The target was a VOC domain-containing protein.

Target sequence: MPHGDITHVDIPVSDQERATTFYADLFGWQIAELPGYEGYPMWQAPNRISGGGLAPREEGFTQPRSYVEVDSIDETLAKAVERGATVVKDKAPISPTSAWAVFTDPDGNTIGLYEGTTPDGPQA

Starting minibinder sequence: GHYPLWNLRRFPPPPHKDPKLSPDDFPGATTYDSLEDFLEDYPEVRDDLADLRGYDARVIVYRSDPDSEWLAVVDADGYIVAAMRLN

The structures and binding changes described here were predicted by computation, and none was observed in an experiment.

The first mutant carried the replacements K17E and F38Y, and it was predicted to bind more weakly than the starting design. The binder's Lys17, in a loop, had hydrogen-bonded to the backbone of target Gly36 and rested against target Tyr37, whereas glutamate made no lasting contact. Binder position 38, in the first helix, stayed off the interface with either ring. That pointed toward K17E, though the replacements were not separated. The starting design remained the incumbent, the best so far and the parent of the next mutant.

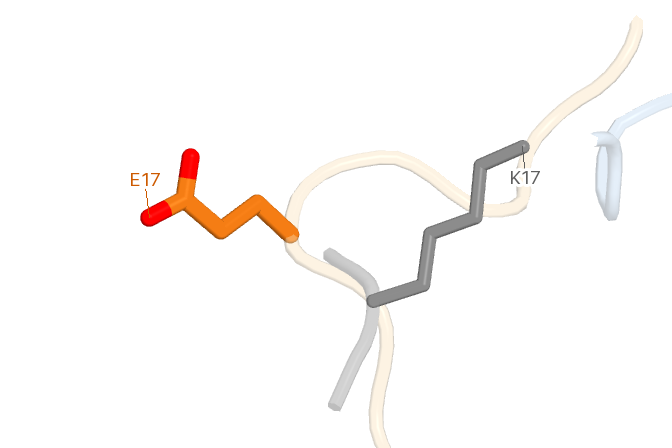
K17E, with the old binder laid onto the new pose and no target residue near enough to draw; close-ups show old side chains in gray, new ones in orange and target residues in blue. Throughout, dashed lines are the polar contacts of just the one model drawn; the text goes by what most predictions agree on, which may be fewer bonds.

Next came F11L, which was inferior by the score. The binder's loop residue Phe11 had lain against target Met42, Ser50 and Gly51. Leucine may have covered that surface less well than a flat ring, but the mutant could not be placed reliably on the target.

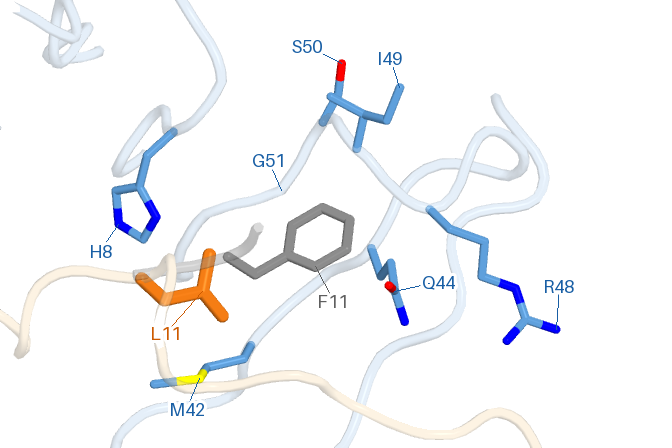
F11L beside target Met42, Ser50, Gly51 and their neighbors.

Pairing R9V with F26M was predicted to be deleterious. In the binder's loops, Arg9 had only grazed target Gln123, while Phe26 had leaned on target Pro35. Aromatic rings often sit well against proline, so losing one was a plausible cost. The mutant's pose was uncertain, however, and neither replacement could be singled out.

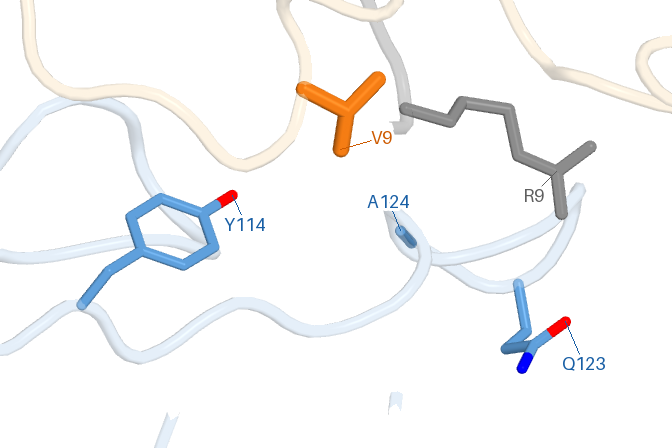
R9V near target Tyr114, Gln123 and Ala124.

With I80L, the binder was predicted to bind more tightly. Isoleucine at this loop position had scarcely reached target Pro35, but leucine settled against target Leu34, Pro35 and Tyr37. The two side chains are the same size, so branching farther from the backbone probably gave a better fit to this hydrophobic loop. Although binder Phe11 lost touch with target Gly51, this mutant became the incumbent.

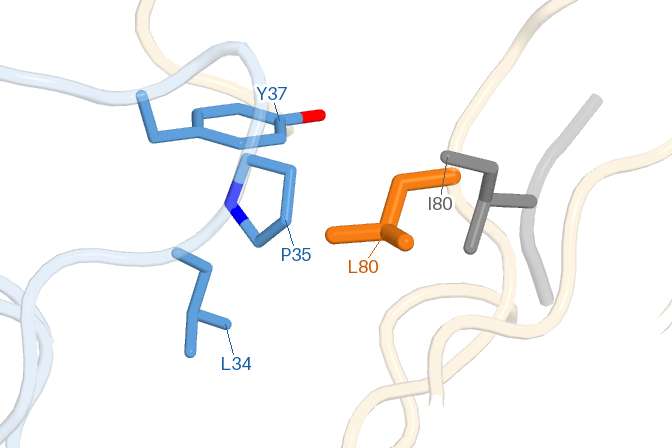
I80L with target Leu34, Pro35 and Tyr37.

D51K, a charge reversal in the binder's second helix, was inferior to the new incumbent by the score. Aspartate had brushed target Pro122, and lysine found no stable partner. So faint a contact did little to explain the result.

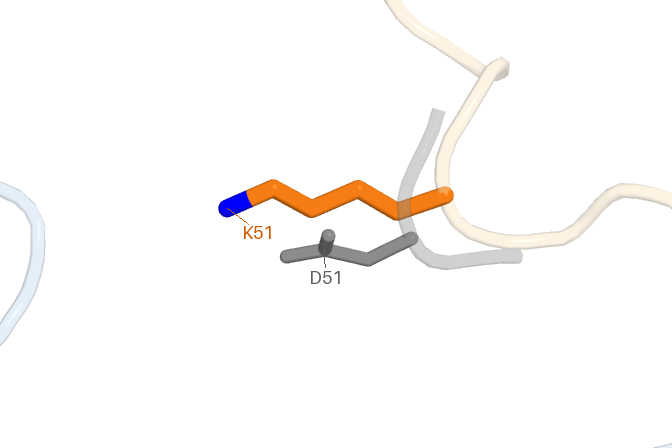
D51K, with no target residue close enough to draw.

The mutant combining W6V and Y55L was predicted to bind far more weakly. From its loop, binder Trp6 had spread across target Gln30, Ile31, Ala32, Leu34 and Gln44, a surface formed mostly by strands. Valine reached only Leu34. Binder Pro4 picked up a contact with target Arg48, and binder loop position 55 had no persistent contact before or after. Losing the broad indole ring was therefore the likelier cause.

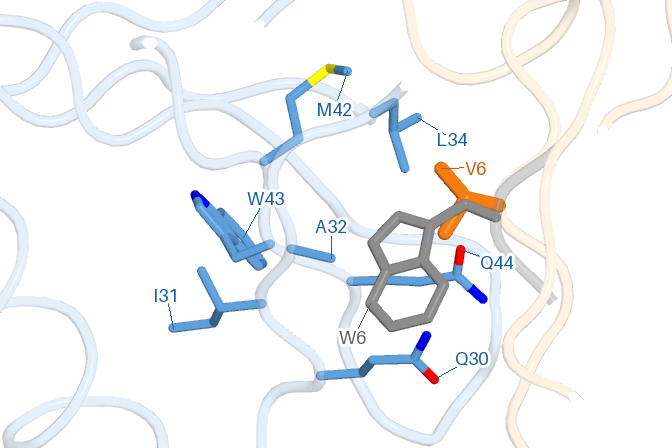
W6V among target residues including Gln30, Ile31, Ala32, Leu34 and Gln44.

L80F followed, and the prediction was deleterious. Phenylalanine met the same target residues as leucine, and binder Trp70 gained a contact with target Pro35. Elsewhere, though, binder Leu5 lost its backbone hydrogen bond to target Gln44, and binder Pro19 and Leu21 came away from target Tyr37 and Pro35, respectively. The bigger ring seemed to fit at the expense of the surrounding interface, and Leu80 stayed.

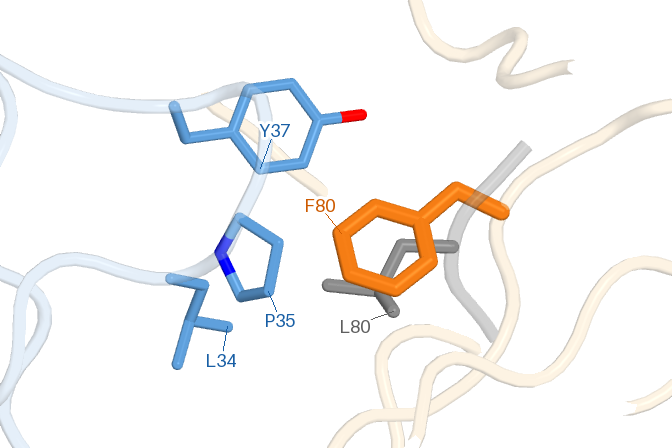
L80F with target Leu34, Pro35 and Tyr37.

For R9S, the model predicted weaker binding. The binder's arginine had skimmed target Thr118, and serine made equally marginal contact with target Ser98 and Pro119. Farther along the loop, binder Pro13 parted from target Tyr37, which suggested an indirect effect on how the loop lay.

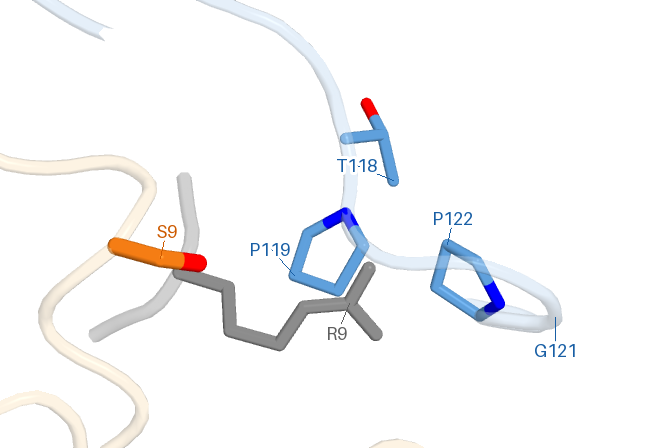
R9S near target Thr118, Pro119, Gly121 and Pro122.

Two loop replacements, P15E and L21I, together gave a mutant that was inferior by the score. Binder Pro15 had sat against the ring of target Trp100, whereas glutamate gave that up and brought a negative charge close to target Glu58. Binder position 21 kept its contact with target Pro35. Binder Pro12 also reached target Ile94, while binder Lys17 lost its hydrogen bond. Trading ring contact for repulsion looked costly, but P15E was not tested alone.

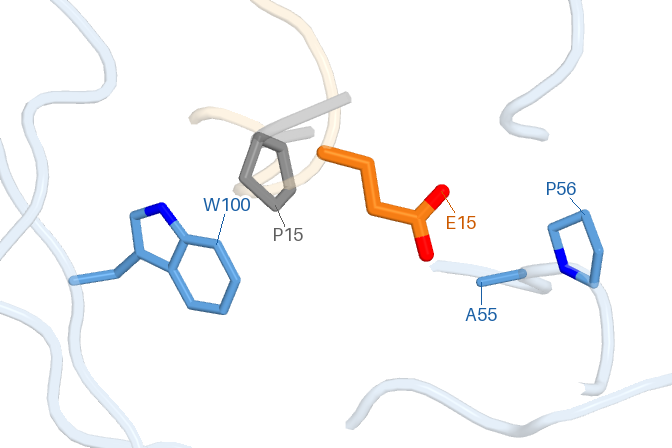
P15E beside target Ala55, Pro56 and Trp100.

W6D, on its own, was predicted to be strongly deleterious. No trustworthy pose emerged, so the aspartate's contacts were unknown. Like valine, it was much smaller than tryptophan, and it added a charge as well. Both results fitted the idea that the target surface around Ala32 and Leu34 needed a large, mostly nonpolar cover.

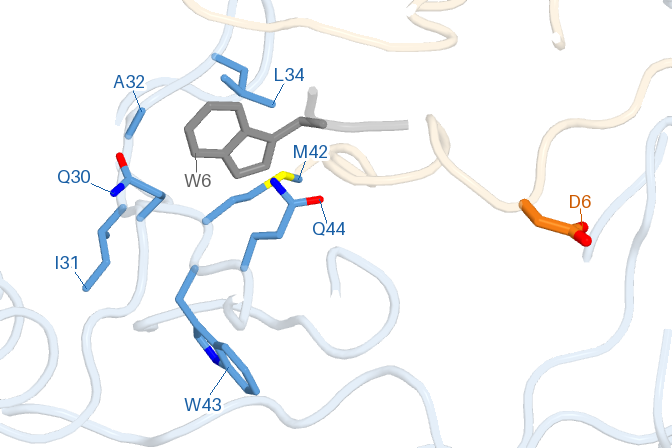
W6D laid onto the earlier design's pose, with target residues including Ala32, Leu34, Met42 and Gln44.

The loop replacement R10D was predicted to be roughly neutral. Arginine and aspartate alike made only glancing contact with target Thr7 and Glu69, and aspartate also brushed target Thr118. Binder Arg9 moved against Thr118 and formed a backbone hydrogen bond with it, and binder Phe11 regained target Gly51. Charge at position 10 seemed to matter little in this pose, and the incumbent was kept.

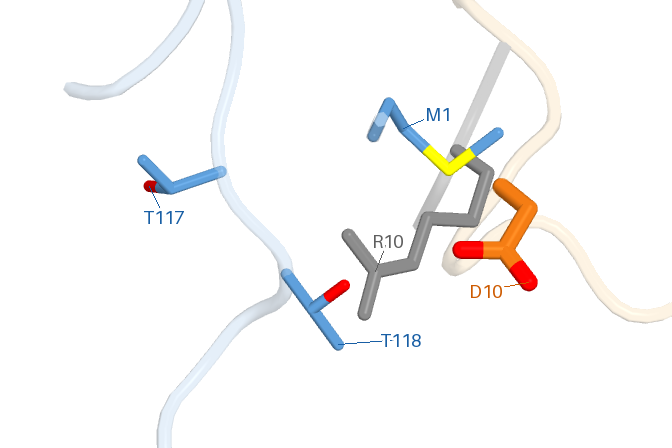
R10D near target Met1, Thr117 and Thr118.

P12L, in the same loop, came out about level with the incumbent by the score. Leucine preserved the proline's contacts with target His8 and Tyr114, reached target Glu69, and added a backbone hydrogen bond to His8. Meanwhile, the bond between binder Lys17 and target Gly36 disappeared. Gains and losses may have cancelled, and the replacement was not carried forward.

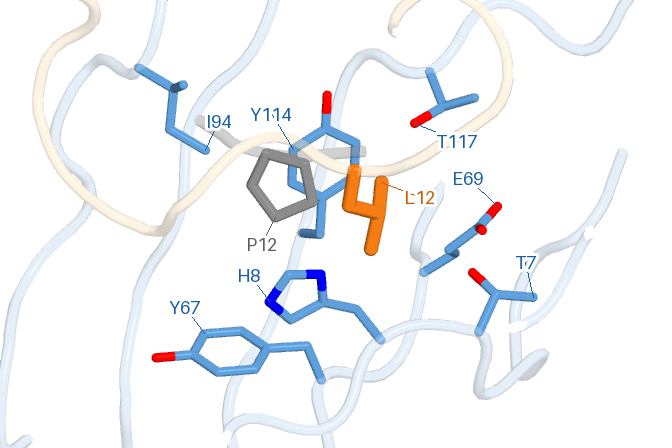
P12L among target residues including His8, Glu69 and Tyr114.

In the binder's second strand, Y62W was predicted to weaken binding. Tyrosine had touched target Pro35, and tryptophan extended to target Leu34 too. Yet binder Leu8 and Trp70 both lost Leu34, and binder Trp6 lost target Ile31. The larger ring apparently crowded out its neighbors, at a cost that a new backbone hydrogen bond between binder Arg9 and target Tyr114 did not repay.

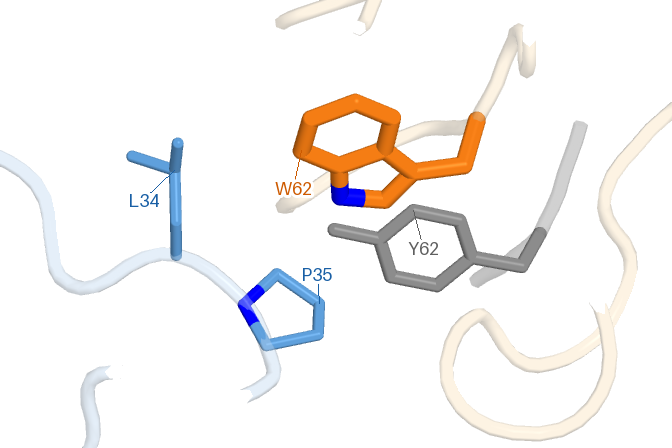
Y62W against target Leu34 and Pro35.

The L21R mutant was inferior by the score. Leucine had given target Pro35 a nonpolar partner, while arginine lay against target Gly36 instead. Binder Leu80 lost target Leu34 and binder Lys17 lost its hydrogen bond, although binder Phe11 recovered target Gly51. A long, charged side chain probably disturbed the hydrophobic cluster around this target loop.

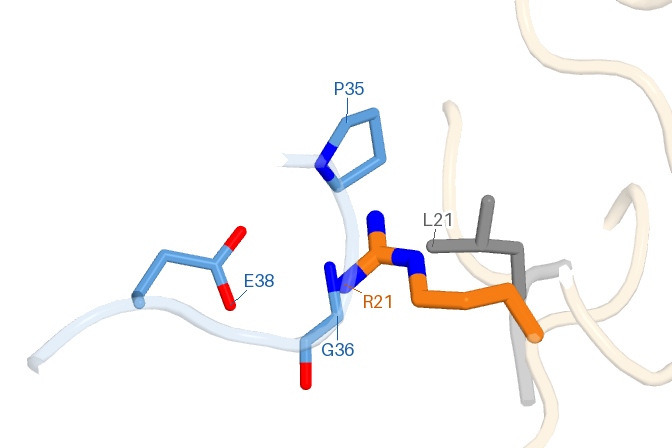
L21R beside target Pro35, Gly36 and Glu38.

When P14V was combined with D51W, the binder was predicted to bind much more weakly. Its loop residue Pro14 had nestled among target Tyr37, Tyr40 and Met42, and valine held none of them. The new tryptophan met target Pro119, and the whole pose shifted. Binder Asp18 gained hydrogen bonds to target Tyr37 and Ile94, while binder Lys17 and Leu80 let go of target Gly36 and Leu34, respectively. Proline's rigid ring may have been important, but the added bulk at position 51 could also have contributed.

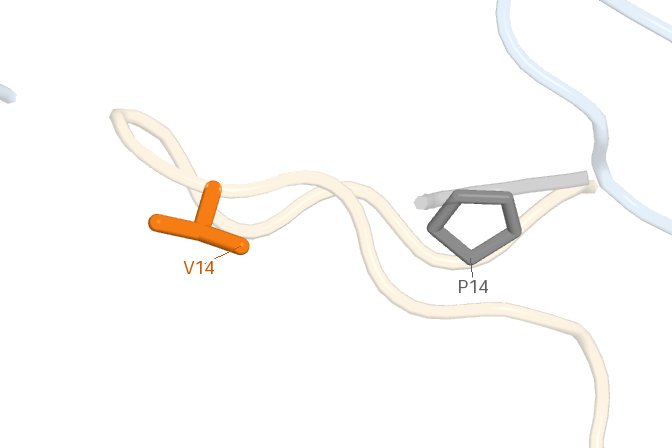
P14V, with the old binder laid onto the new pose and no target residue near enough to draw.

S64K, in the binder's second strand, was predicted to be beneficial. Serine had made no sustained contact, but lysine hydrogen-bonded to the backbone of target Glu33, presumably because its length brought a donor within reach. The bond from binder Lys17 to target Gly36 was lost here too, so it was evidently dispensable. This mutant, carrying I80L and S64K, became the incumbent.

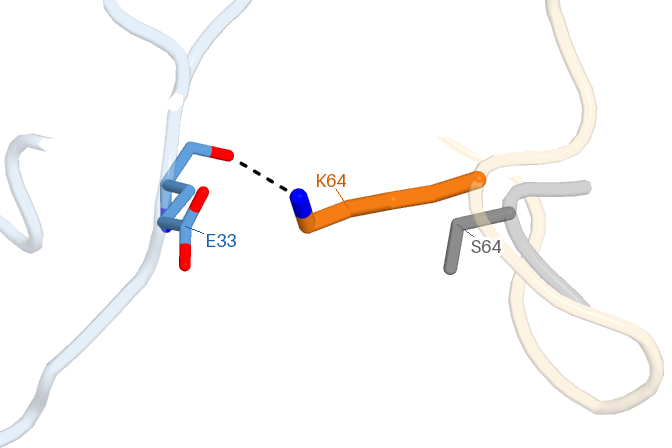
S64K with target Glu33.

On that background, P19Y was inferior by the score. Proline and tyrosine at this binder loop position both lay against target Gly36 and Tyr37, so the contacts offered no explanation. Proline may simply have held the loop in a more suitable shape.

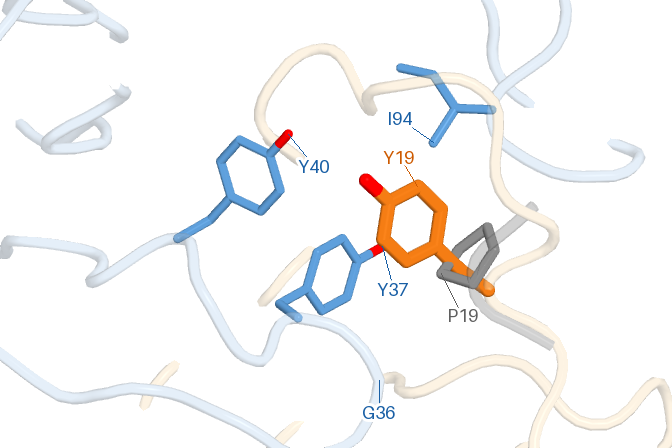
P19Y near target Gly36, Tyr37, Tyr40 and Ile94.

The mutant with D18T and D51E was superior to the incumbent by the score. Binder Asp18 had lacked a steady partner, but in a shifted pose Thr18 made a backbone-to-backbone hydrogen bond with target Ile94. Binder Asp51 had just grazed target Pro119, whereas the longer Glu51 formed a salt bridge with target Arg48. Binder Leu5 and Pro14 gained backbone hydrogen bonds to target Arg48 and His8, respectively. Against that, binder Arg10 came near the like charge of Arg48, and binder Leu80 and Ala83 lost target Leu34. The salt bridge was an appealing explanation, but neither replacement was isolated, and both were kept.

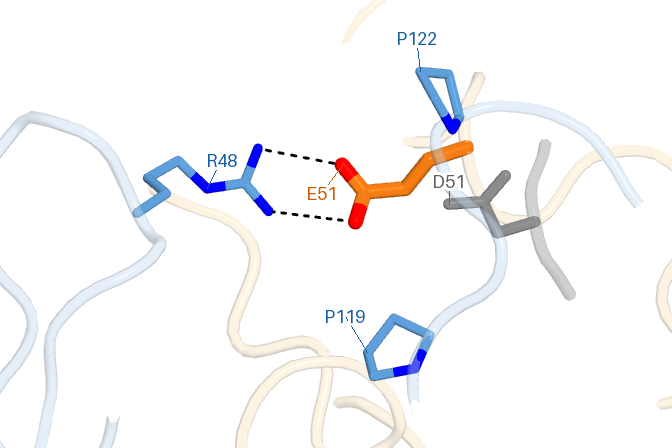
D51E with target Arg48, Pro119 and Pro122.

That mutant was the best of the series. It carried D18T, D51E, S64K and I80L, had a confidently modelled interface, and was predicted to bind far more tightly than the start.

Final sequence: GHYPLWNLRRFPPPPHKTPKLSPDDFPGATTYDSLEDFLEDYPEVRDDLAELRGYDARVIVYRKDPDSEWLAVVDADGYLVAAMRLN

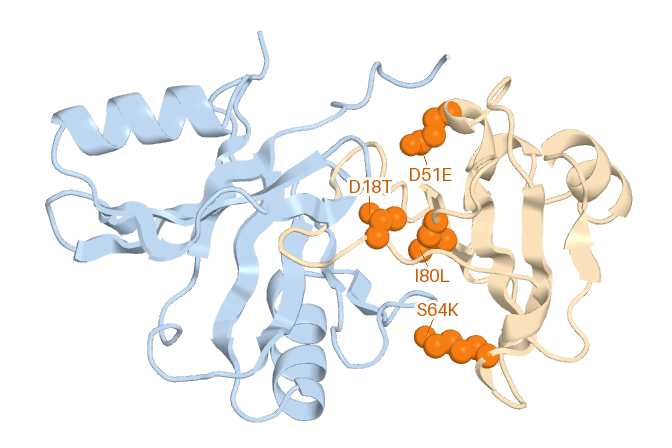
The whole final complex, with the target in pale blue, the binder in pale orange and the side chains that differ from the start as orange spheres.

So what did this target want from a binder? The predictions favored a broad aromatic side chain, the binder's Trp6, across the target strands bearing Ala32 and Gln44. Around the target loop from Leu34 to Tyr37, they favored closely fitted hydrophobic residues, including binder Leu21, Tyr62 and Leu80, with proline at position 19. Binder Pro14 and Pro15, lying against target aromatic rings, also seemed worth keeping, though each was changed only in a pair. Among polar contacts, the predictions favored a long hydrogen-bond donor at binder position 64 and, jointly with Thr18, a glutamate at 51 within reach of target Arg48. They disfavored small residues at binder position 6, extra bulk at 62 or 80, and positive charge at 21 or 51.